Researcher: The target is a glutaredoxin family protein from a Chloroflexota bacterium: MPHEVVLYVAEGCGLCADASRALAALRSAHPFTLTEVDIHTDPELERRYLIEIPVVVVDGLEVARGAIDFLAVRAALGV

The starting minibinder is: DREELERRFEEKKEKLFKKFKKRFKEFGDEEFFERARRRFEEEMENIIEDDDLSEEEKRRQFRALARRYERALEIEIEVEEEEMRRR

Modelled complex:
Amino acid sequence: MPHEVVLYVAEGCGLCADASRALAALRSAHPFTLTEVDIHTDPELERRYLIEIPVVVVDGLEVARGAIDFLAVRAALGV
Amino acid sequence: DREELERRFEEKKEKLFKKFKKRFKEFGDEEFFERARRRFEEEMENIIEDDDLSEEEKRRQFRALARRYERALEIEIEVEEEEMRRR
Repeated sequence: MPHEVVLYVAEGCGLCADASRALAALRSAHPFTLTEVDIHTDPELERRYLIEIPVVVVDGLEVARGAIDFLAVRAALGV
Repeated sequence: DREELERRFEEKKEKLFKKFKKRFKEFGDEEFFERARRRFEEEMENIIEDDDLSEEEKRRQFRALARRYERALEIEIEVEEEEMRRR
């Protein structure tokens, strides 16, 4: 089963755009599912993540946040 | 140009966090406040240092950043203030 990756974002977040592009590039070489979630759609997500985004979750486990360390993301994906 | 932009953003950052400083000292989680400040500085530096962004784009991203952090600080402190007033 491919890994399931969730990226928590908000509009106007430069680090989020950077993370989105990096994950898309990684996905082109290594299959996984990628879902981007706008934290403003859910007040609980806002409360949890407003000063934390972007947040990367792999298979239900948070692996990185903020200025994403893609070594950590790759390690979680086994790539 | 970069130096002037950084000076302007730093001034706006200080005004934003000064707005909340006394409230967090009296009613709120000071650790959250200081972490928010550090995170803001990291994101601000990433905006300033991004050579692929025009000045207009940097200002737009900074405004979004400031709005997001103001909302985060307001959400965090308003619950604590209301509970204090009602006790």

How does it sit?

Modeller: All structures and outcomes here come from computational prediction, not measurement. I flag target residues as such; the others are the binder's. From helix 2, Arg39 hydrogen-bonds to the backbone of target Ile51 and Ile53, Arg35 forms a salt bridge with target Glu52, and Glu43 and Asn46 touch target Leu15. From helix 3, Arg68 and Ala72 rest on target Leu50, Arg71 pairs with target Glu46, and Ala64 meets target Gly12. Phe32 and Tyr69 pack against target Ile51.

Researcher: The first round combines A64G and I75W. Gain, loss or wash?

Modeller: A large predicted loss. In helix 3, Ala64 sits against target Gly12, while Ile75 grazes target Arg47 and Leu50. The variant has no reliable docked arrangement, so its contacts can't explain the result. Glycine may loosen the helix, but the substitutions aren't separated.

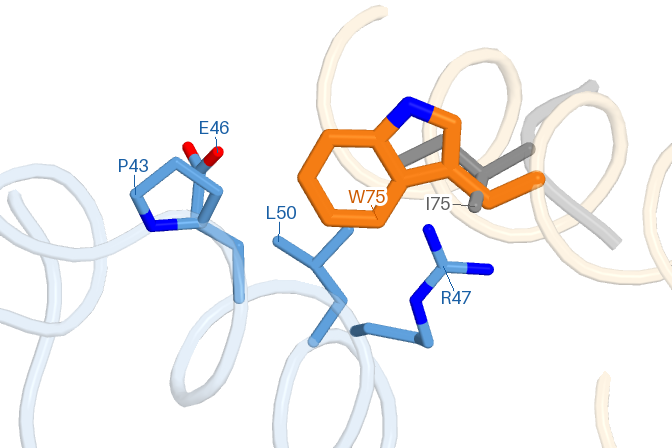
I75W near target Glu46, Arg47 and Leu50, with the old side chain gray, the new one orange and target residues blue. These views use one predicted model apiece and draw its polar contacts as dashes; a bond that most other predictions lack is treated as absent in the text.

Researcher: Where does N46H stand relative to the starting design?

Modeller: Ahead in predicted binding, so it becomes the current lead. Asn46, in helix 2, packs only on target Leu15. Histidine keeps that contact, adds target Gly14 and hydrogen-bonds to target Asp18. Its ring plausibly suits this spot by offering both a flat packing surface and a donor for the carboxylate.

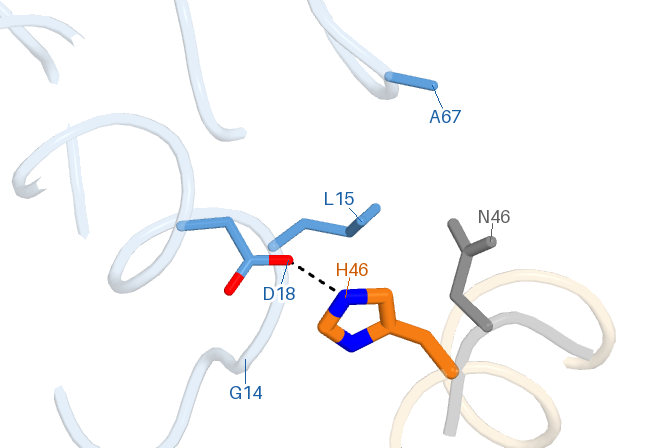
N46H beside target Gly14, Leu15 and Asp18.

Researcher: Does R71S with A72R favour binding or disfavour it?

Modeller: It strongly disfavours it in the prediction. Serine gives up Arg71's salt bridge to target Glu46 and its packing on target Leu50. Arg72 touches target Leu50 and Ile51, but apparently doesn't compensate. Either the lost charge pair or the added bulk could be responsible.

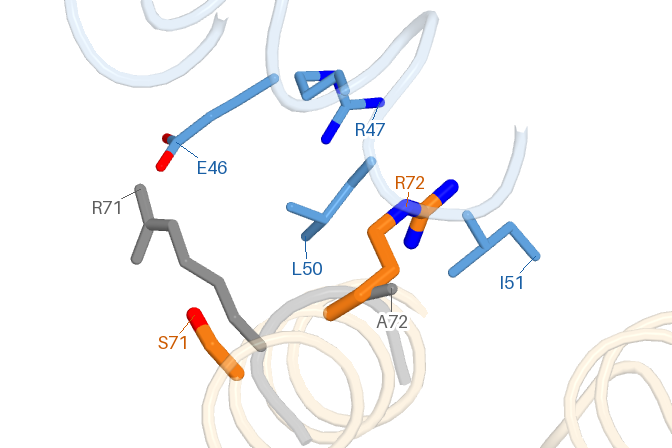
R71S and A72R near target Glu46, Leu50 and Ile51.

Researcher: Do Y69L and I75W together weaken or strengthen the grip?

Modeller: They greatly weaken the modelled grip. Leu69 still packs on target Ile51, as the tyrosine does, and Trp75 reaches target Pro43 and Arg47. Arg35 and Arg39 even gain contacts, so the contacts offer no clear explanation.

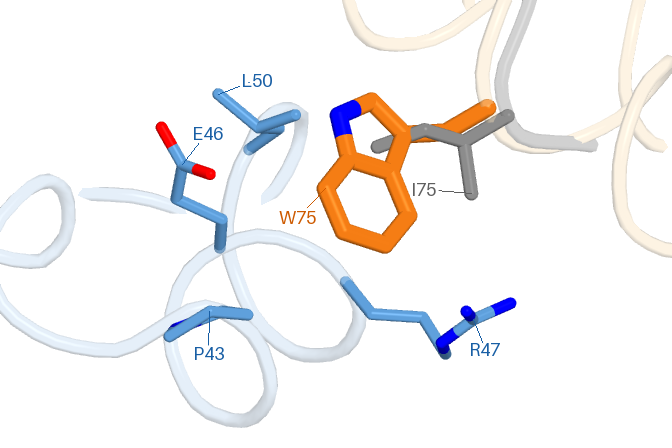
I75W beside target Pro43, Glu46, Arg47 and Leu50.

Researcher: Claim: R39Q with Q61E binds better than the current lead. Agree?

Modeller: Disagree; it is predicted to bind far worse. Gln39 keeps the hydrogen bond to the backbone of target Ile51 but loses the one to target Ile53. In helix 3, Glu61 turns a glancing contact with target Gly12 into packing and a backbone hydrogen bond. Glutamine may be too short to span the target's loop, though the pair leaves that uncertain.

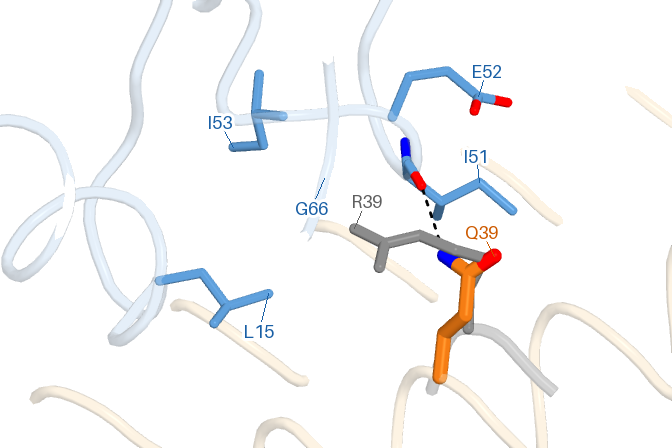
R39Q facing target Ile51, Glu52 and Ile53.

Researcher: Does R39F alone lose affinity?

Modeller: Yes, predicted affinity falls sharply. Phenylalanine packs on target Ile51 but has no side-chain donor for the backbone there or at target Ile53. His46 also slips off target Gly14. I infer that hydrophobic contact can't replace arginine's hydrogen bonds.

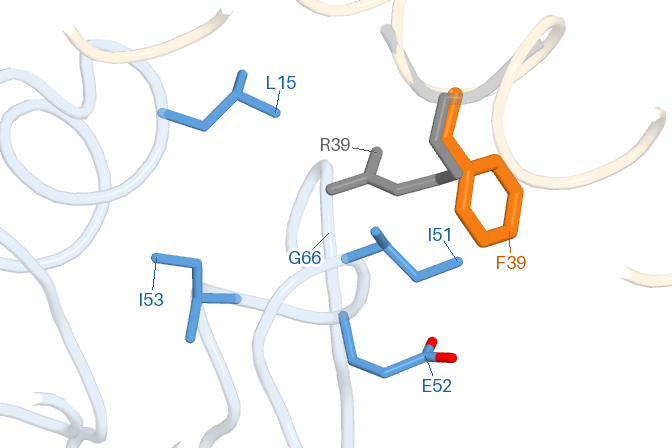
R39F against target Ile51, Glu52 and Ile53.

Researcher: I75W with V79Y: gain, loss or wash?

Modeller: A large computed loss. Trp75 packs on target Glu46 and Arg47, while Arg71 stops packing on that glutamate. Position 79, further along helix 3, makes no lasting contact with either side chain. Every variant carrying Trp75 has fared badly, which casts suspicion on its bulk, but each includes another substitution.

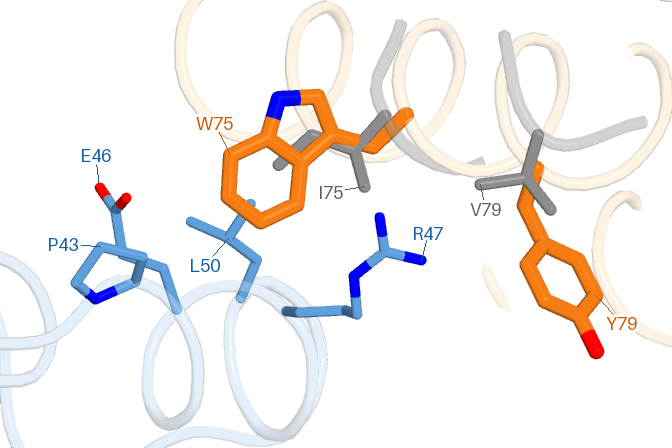
I75W and V79Y, with target Pro43, Glu46, Arg47 and Leu50.

Researcher: Where does R39K with R68I stand against the current lead?

Modeller: Far behind in the prediction, with no trustworthy placement on the target. Both arginines hydrogen-bond to the backbone of the same target loop, Arg68 at target Leu50. Lysine retains charge without arginine's broad array of donors, and isoleucine's side chain cannot donate at all. Weaker anchoring is a reasonable guess.

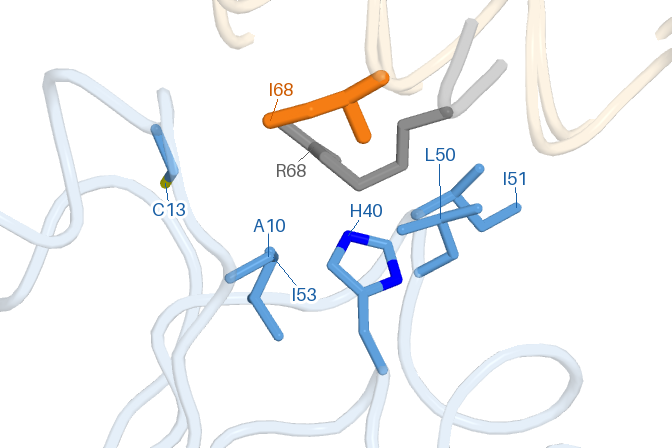
R68I near target His40, Leu50, Ile51 and Ile53.

Researcher: Does A72G favour binding or disfavour it?

Modeller: It heavily disfavours predicted binding. Alanine's methyl group rests on target Leu50, which glycine hardly reaches. With only this substitution present, the methyl evidently matters, probably by filling a small space and perhaps also by steadying helix 3.

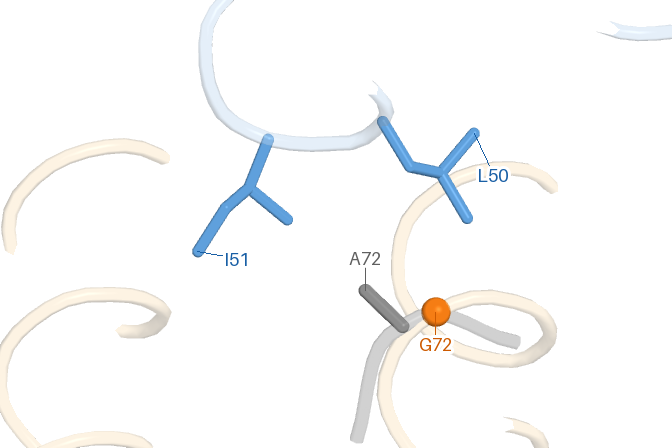
A72G opposite target Leu50 and Ile51.

Researcher: Does V79A weaken or strengthen the grip?

Modeller: Neither; the expected grip is essentially unchanged, and the current lead stays. Neither valine nor alanine holds a contact with the target. Ala36 picks up target Ile51 and Arg71 loses packing on target Leu50, but position 79 itself seems to lie outside the interface.

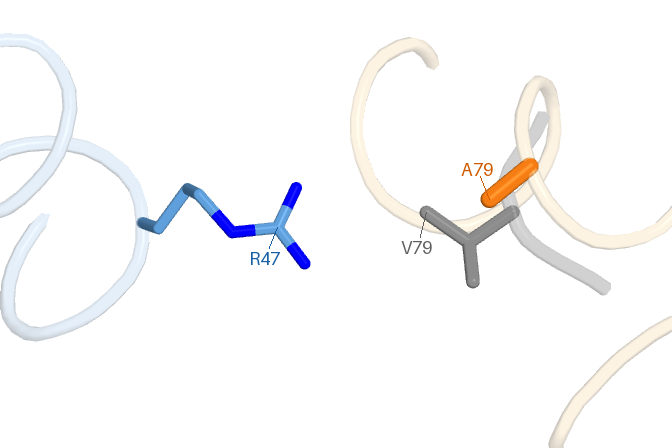
V79A, shown with target Arg47.

Researcher: Claim: R39V with E43F is a better binder. Agree?

Modeller: Disagree; the prediction is much worse and yields no dependable complex. Valine can't make Arg39's backbone hydrogen bonds. Glu43, a turn along helix 2, only brushes target Cys13, Leu15 and Ile53, and whether a ring fits there remains unresolved.

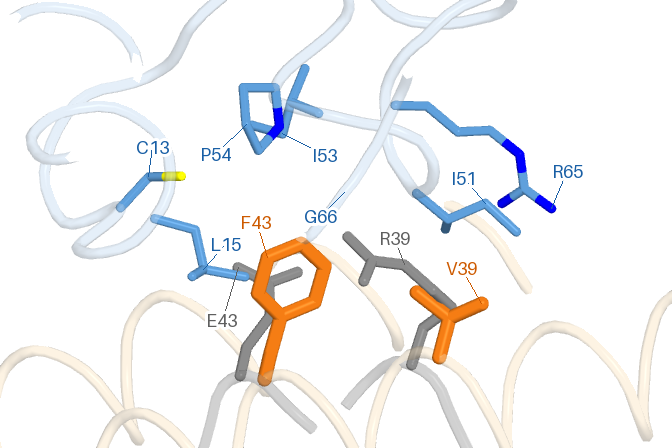
R39V and E43F near target Cys13, Leu15, Ile51 and Ile53.

Researcher: Does F32K with E43D lose affinity?

Modeller: Yes, a great deal in the model. Lysine abandons Phe32's packing on target Ile51. Asp43 engages target Cys13 and the backbone of target Gly14, and Arg60 gains a salt bridge to target Glu11. Those additions may not repay uncovering a hydrophobic side chain, though neither substitution is isolated.

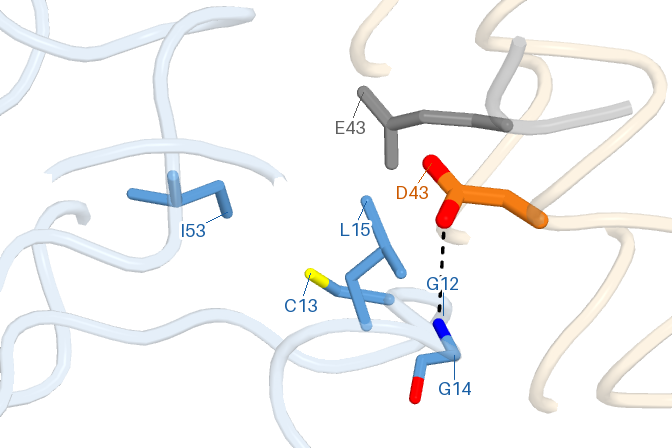
E43D beside target Cys13, Gly14 and Leu15.

Researcher: R39E with A72F: gain, loss or wash?

Modeller: A predicted loss. Glu39 forfeits the backbone hydrogen bonds and puts negative charge near target Glu52, which should repel it. Phe72 packs on target Leu50 and Ile51. The contacts don't reveal why this setback is milder than the earlier ones involving position 39.

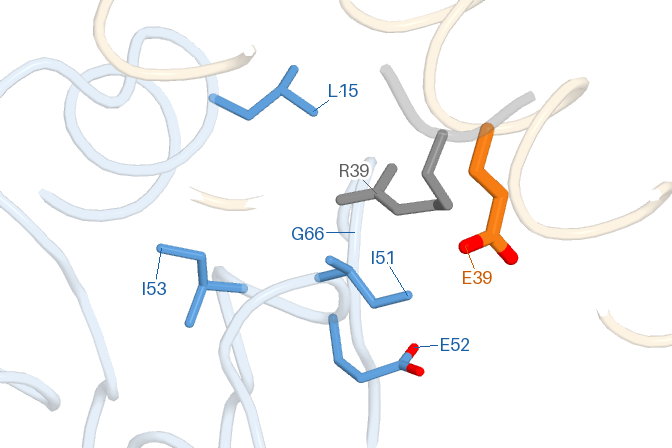
R39E near target Ile51, Glu52 and Ile53.

Researcher: Where does Q61L with A72M stand?

Modeller: Far behind the current lead, as computed, and its position on the target is uncertain. Gln61 only skims target Gly12 and Gly14, whereas Ala72 sits directly on target Leu50. Methionine might crowd that contact, but I can't exclude an effect from Leu61.

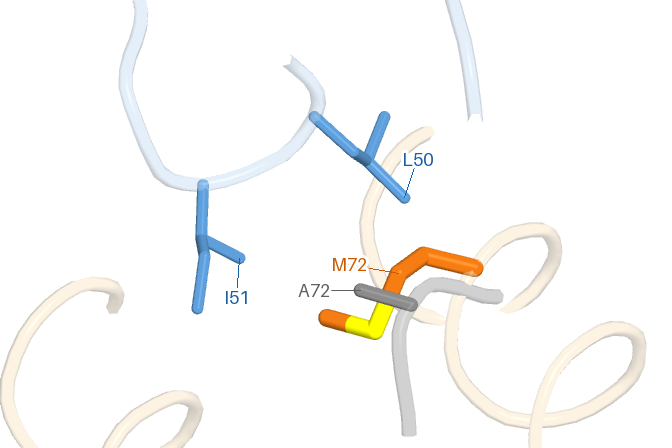
A72M next to target Leu50 and Ile51.

Researcher: Does R39I favour binding or disfavour it?

Modeller: It strongly disfavours modelled binding. Isoleucine scarcely reaches target Ile51 and can't hydrogen-bond to the loop. Arg68 picks up target Gly12 and His40, while His46 loses its bond to target Asp18. That suggests the binder shifts when Arg39 no longer holds it.

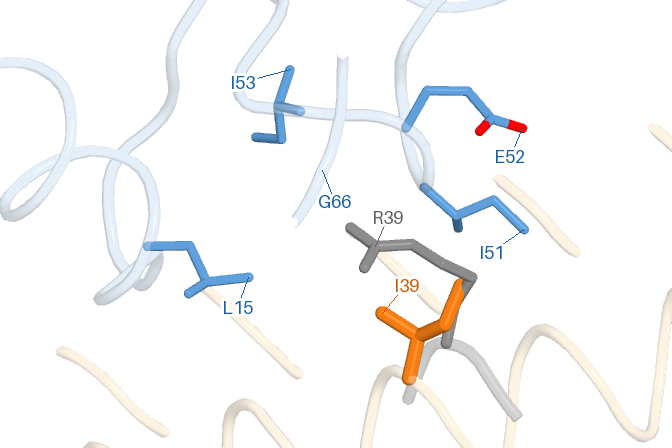
R39I facing target Ile51, Glu52 and Ile53.

Researcher: Do F32Y and A64L weaken or strengthen the grip?

Modeller: They strengthen the predicted grip, and both carry forward with His46 as the current lead. Tyr32 preserves aromatic packing on target Ile51. Where Ala64 has only slight contact with target Glu11 and Gly12, leucine packs on both, and Arg60 gains a salt bridge to that glutamate. Filling a gap beside this loop is an appealing explanation, but the substitutions share the credit.

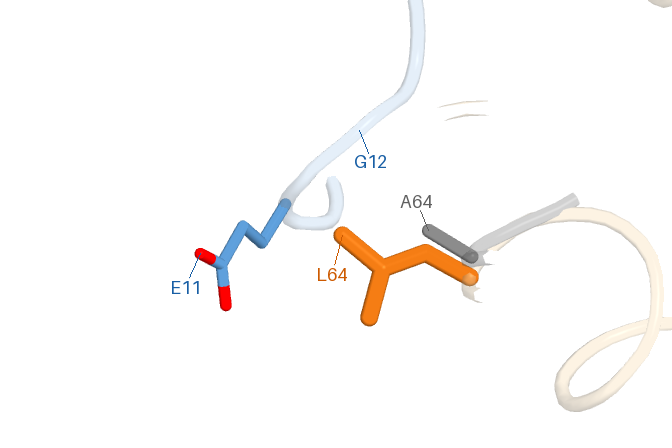
A64L beside target Glu11 and Gly12.

Researcher: Claim: E42D with A72L improves on that lead. Agree?

Modeller: Disagree; it is expected to bind far worse. In helix 2, the shorter Asp42 loses Glu42's packing on target Leu15. Leu72 still meets target Leu50, but Arg60's salt bridge to target Glu11 disappears. Leucine may nudge helix 3 out of place, or the lost packing may matter more.

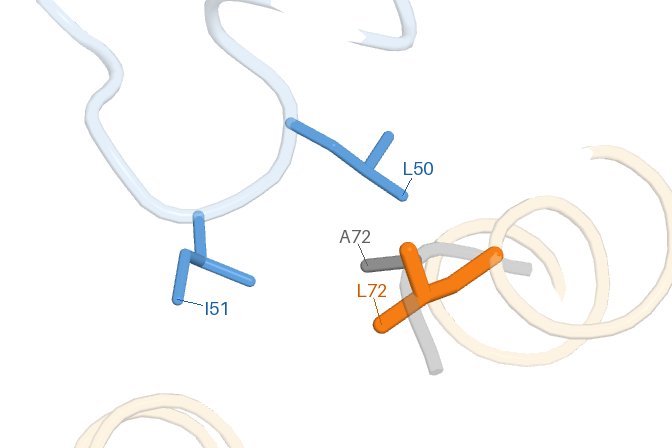
A72L against target Leu50 and Ile51.

Researcher: Does R39A lose affinity?

Modeller: Yes, predicted affinity drops. Alanine loses the backbone hydrogen bonds and makes only faint contact with target Ile51, although Ala36 now packs there. The penalty is smaller than phenylalanine or isoleucine incurs on the earlier lead. Missing donors could explain all three, with bulk or the different lead affecting the size.

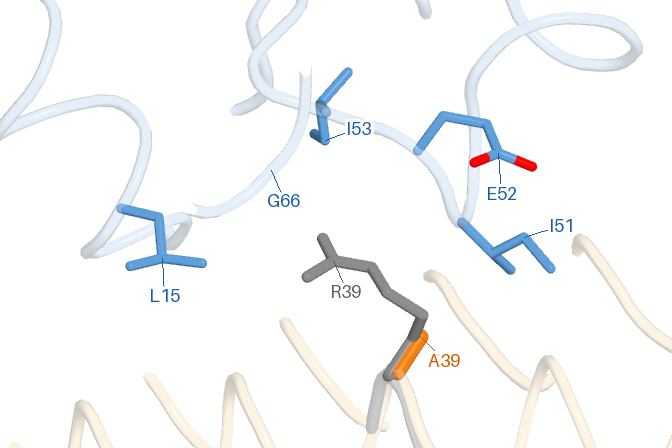
R39A opposite target Ile51, Glu52 and Ile53.

Researcher: Which design is best overall?

Modeller: The one carrying F32Y, N46H and A64L, predicted to bind far better than the start, with a confidently modelled interface: DREELERRFEEKKEKLFKKFKKRFKEFGDEEYFERARRRFEEEMEHIIEDDDLSEEEKRRQFRLLARRYERALEIEIEVEEEEMRRR

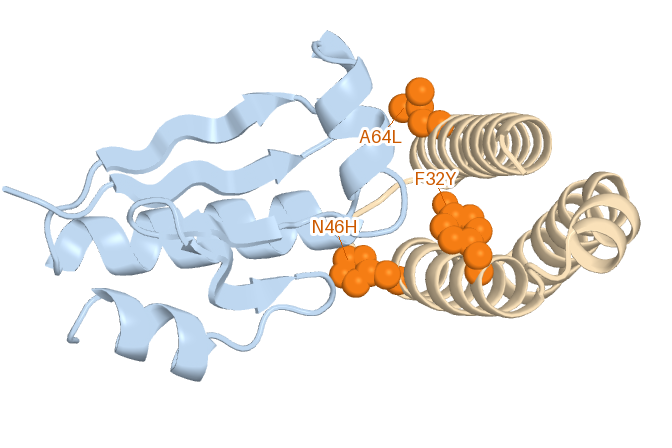
The final complex, with the target pale blue, the binder pale orange and side chains that differ from the start as orange spheres.

Researcher: What does this target want from a binder?

Modeller: The predictions favour gripping the target's loop from Leu50 to Ile53 by both its backbone and its side chains. Arg39 supplies the backbone hydrogen bonds, and no replacement tried matches it. Arg68 also bonds to that backbone, aromatic rings at 32 and 69 cover target Ile51, and Ala72 fits against target Leu50. Glycine there is costly, and larger residues fare poorly too, though always alongside another substitution.

Around that loop, the predictions favour histidine at 46 for target Asp18. The best design also has Leu64 against target Glu11 and Gly12, Glu42 on target Leu15, and Arg35, Arg60 and Arg71 paired with target Glu52, Glu11 and Glu46 respectively. Position 79 appears to contribute little. The models argue against hydrophobic or acidic residues at 39, glycine in the contact face of helix 3 and, less certainly, tryptophan at 75.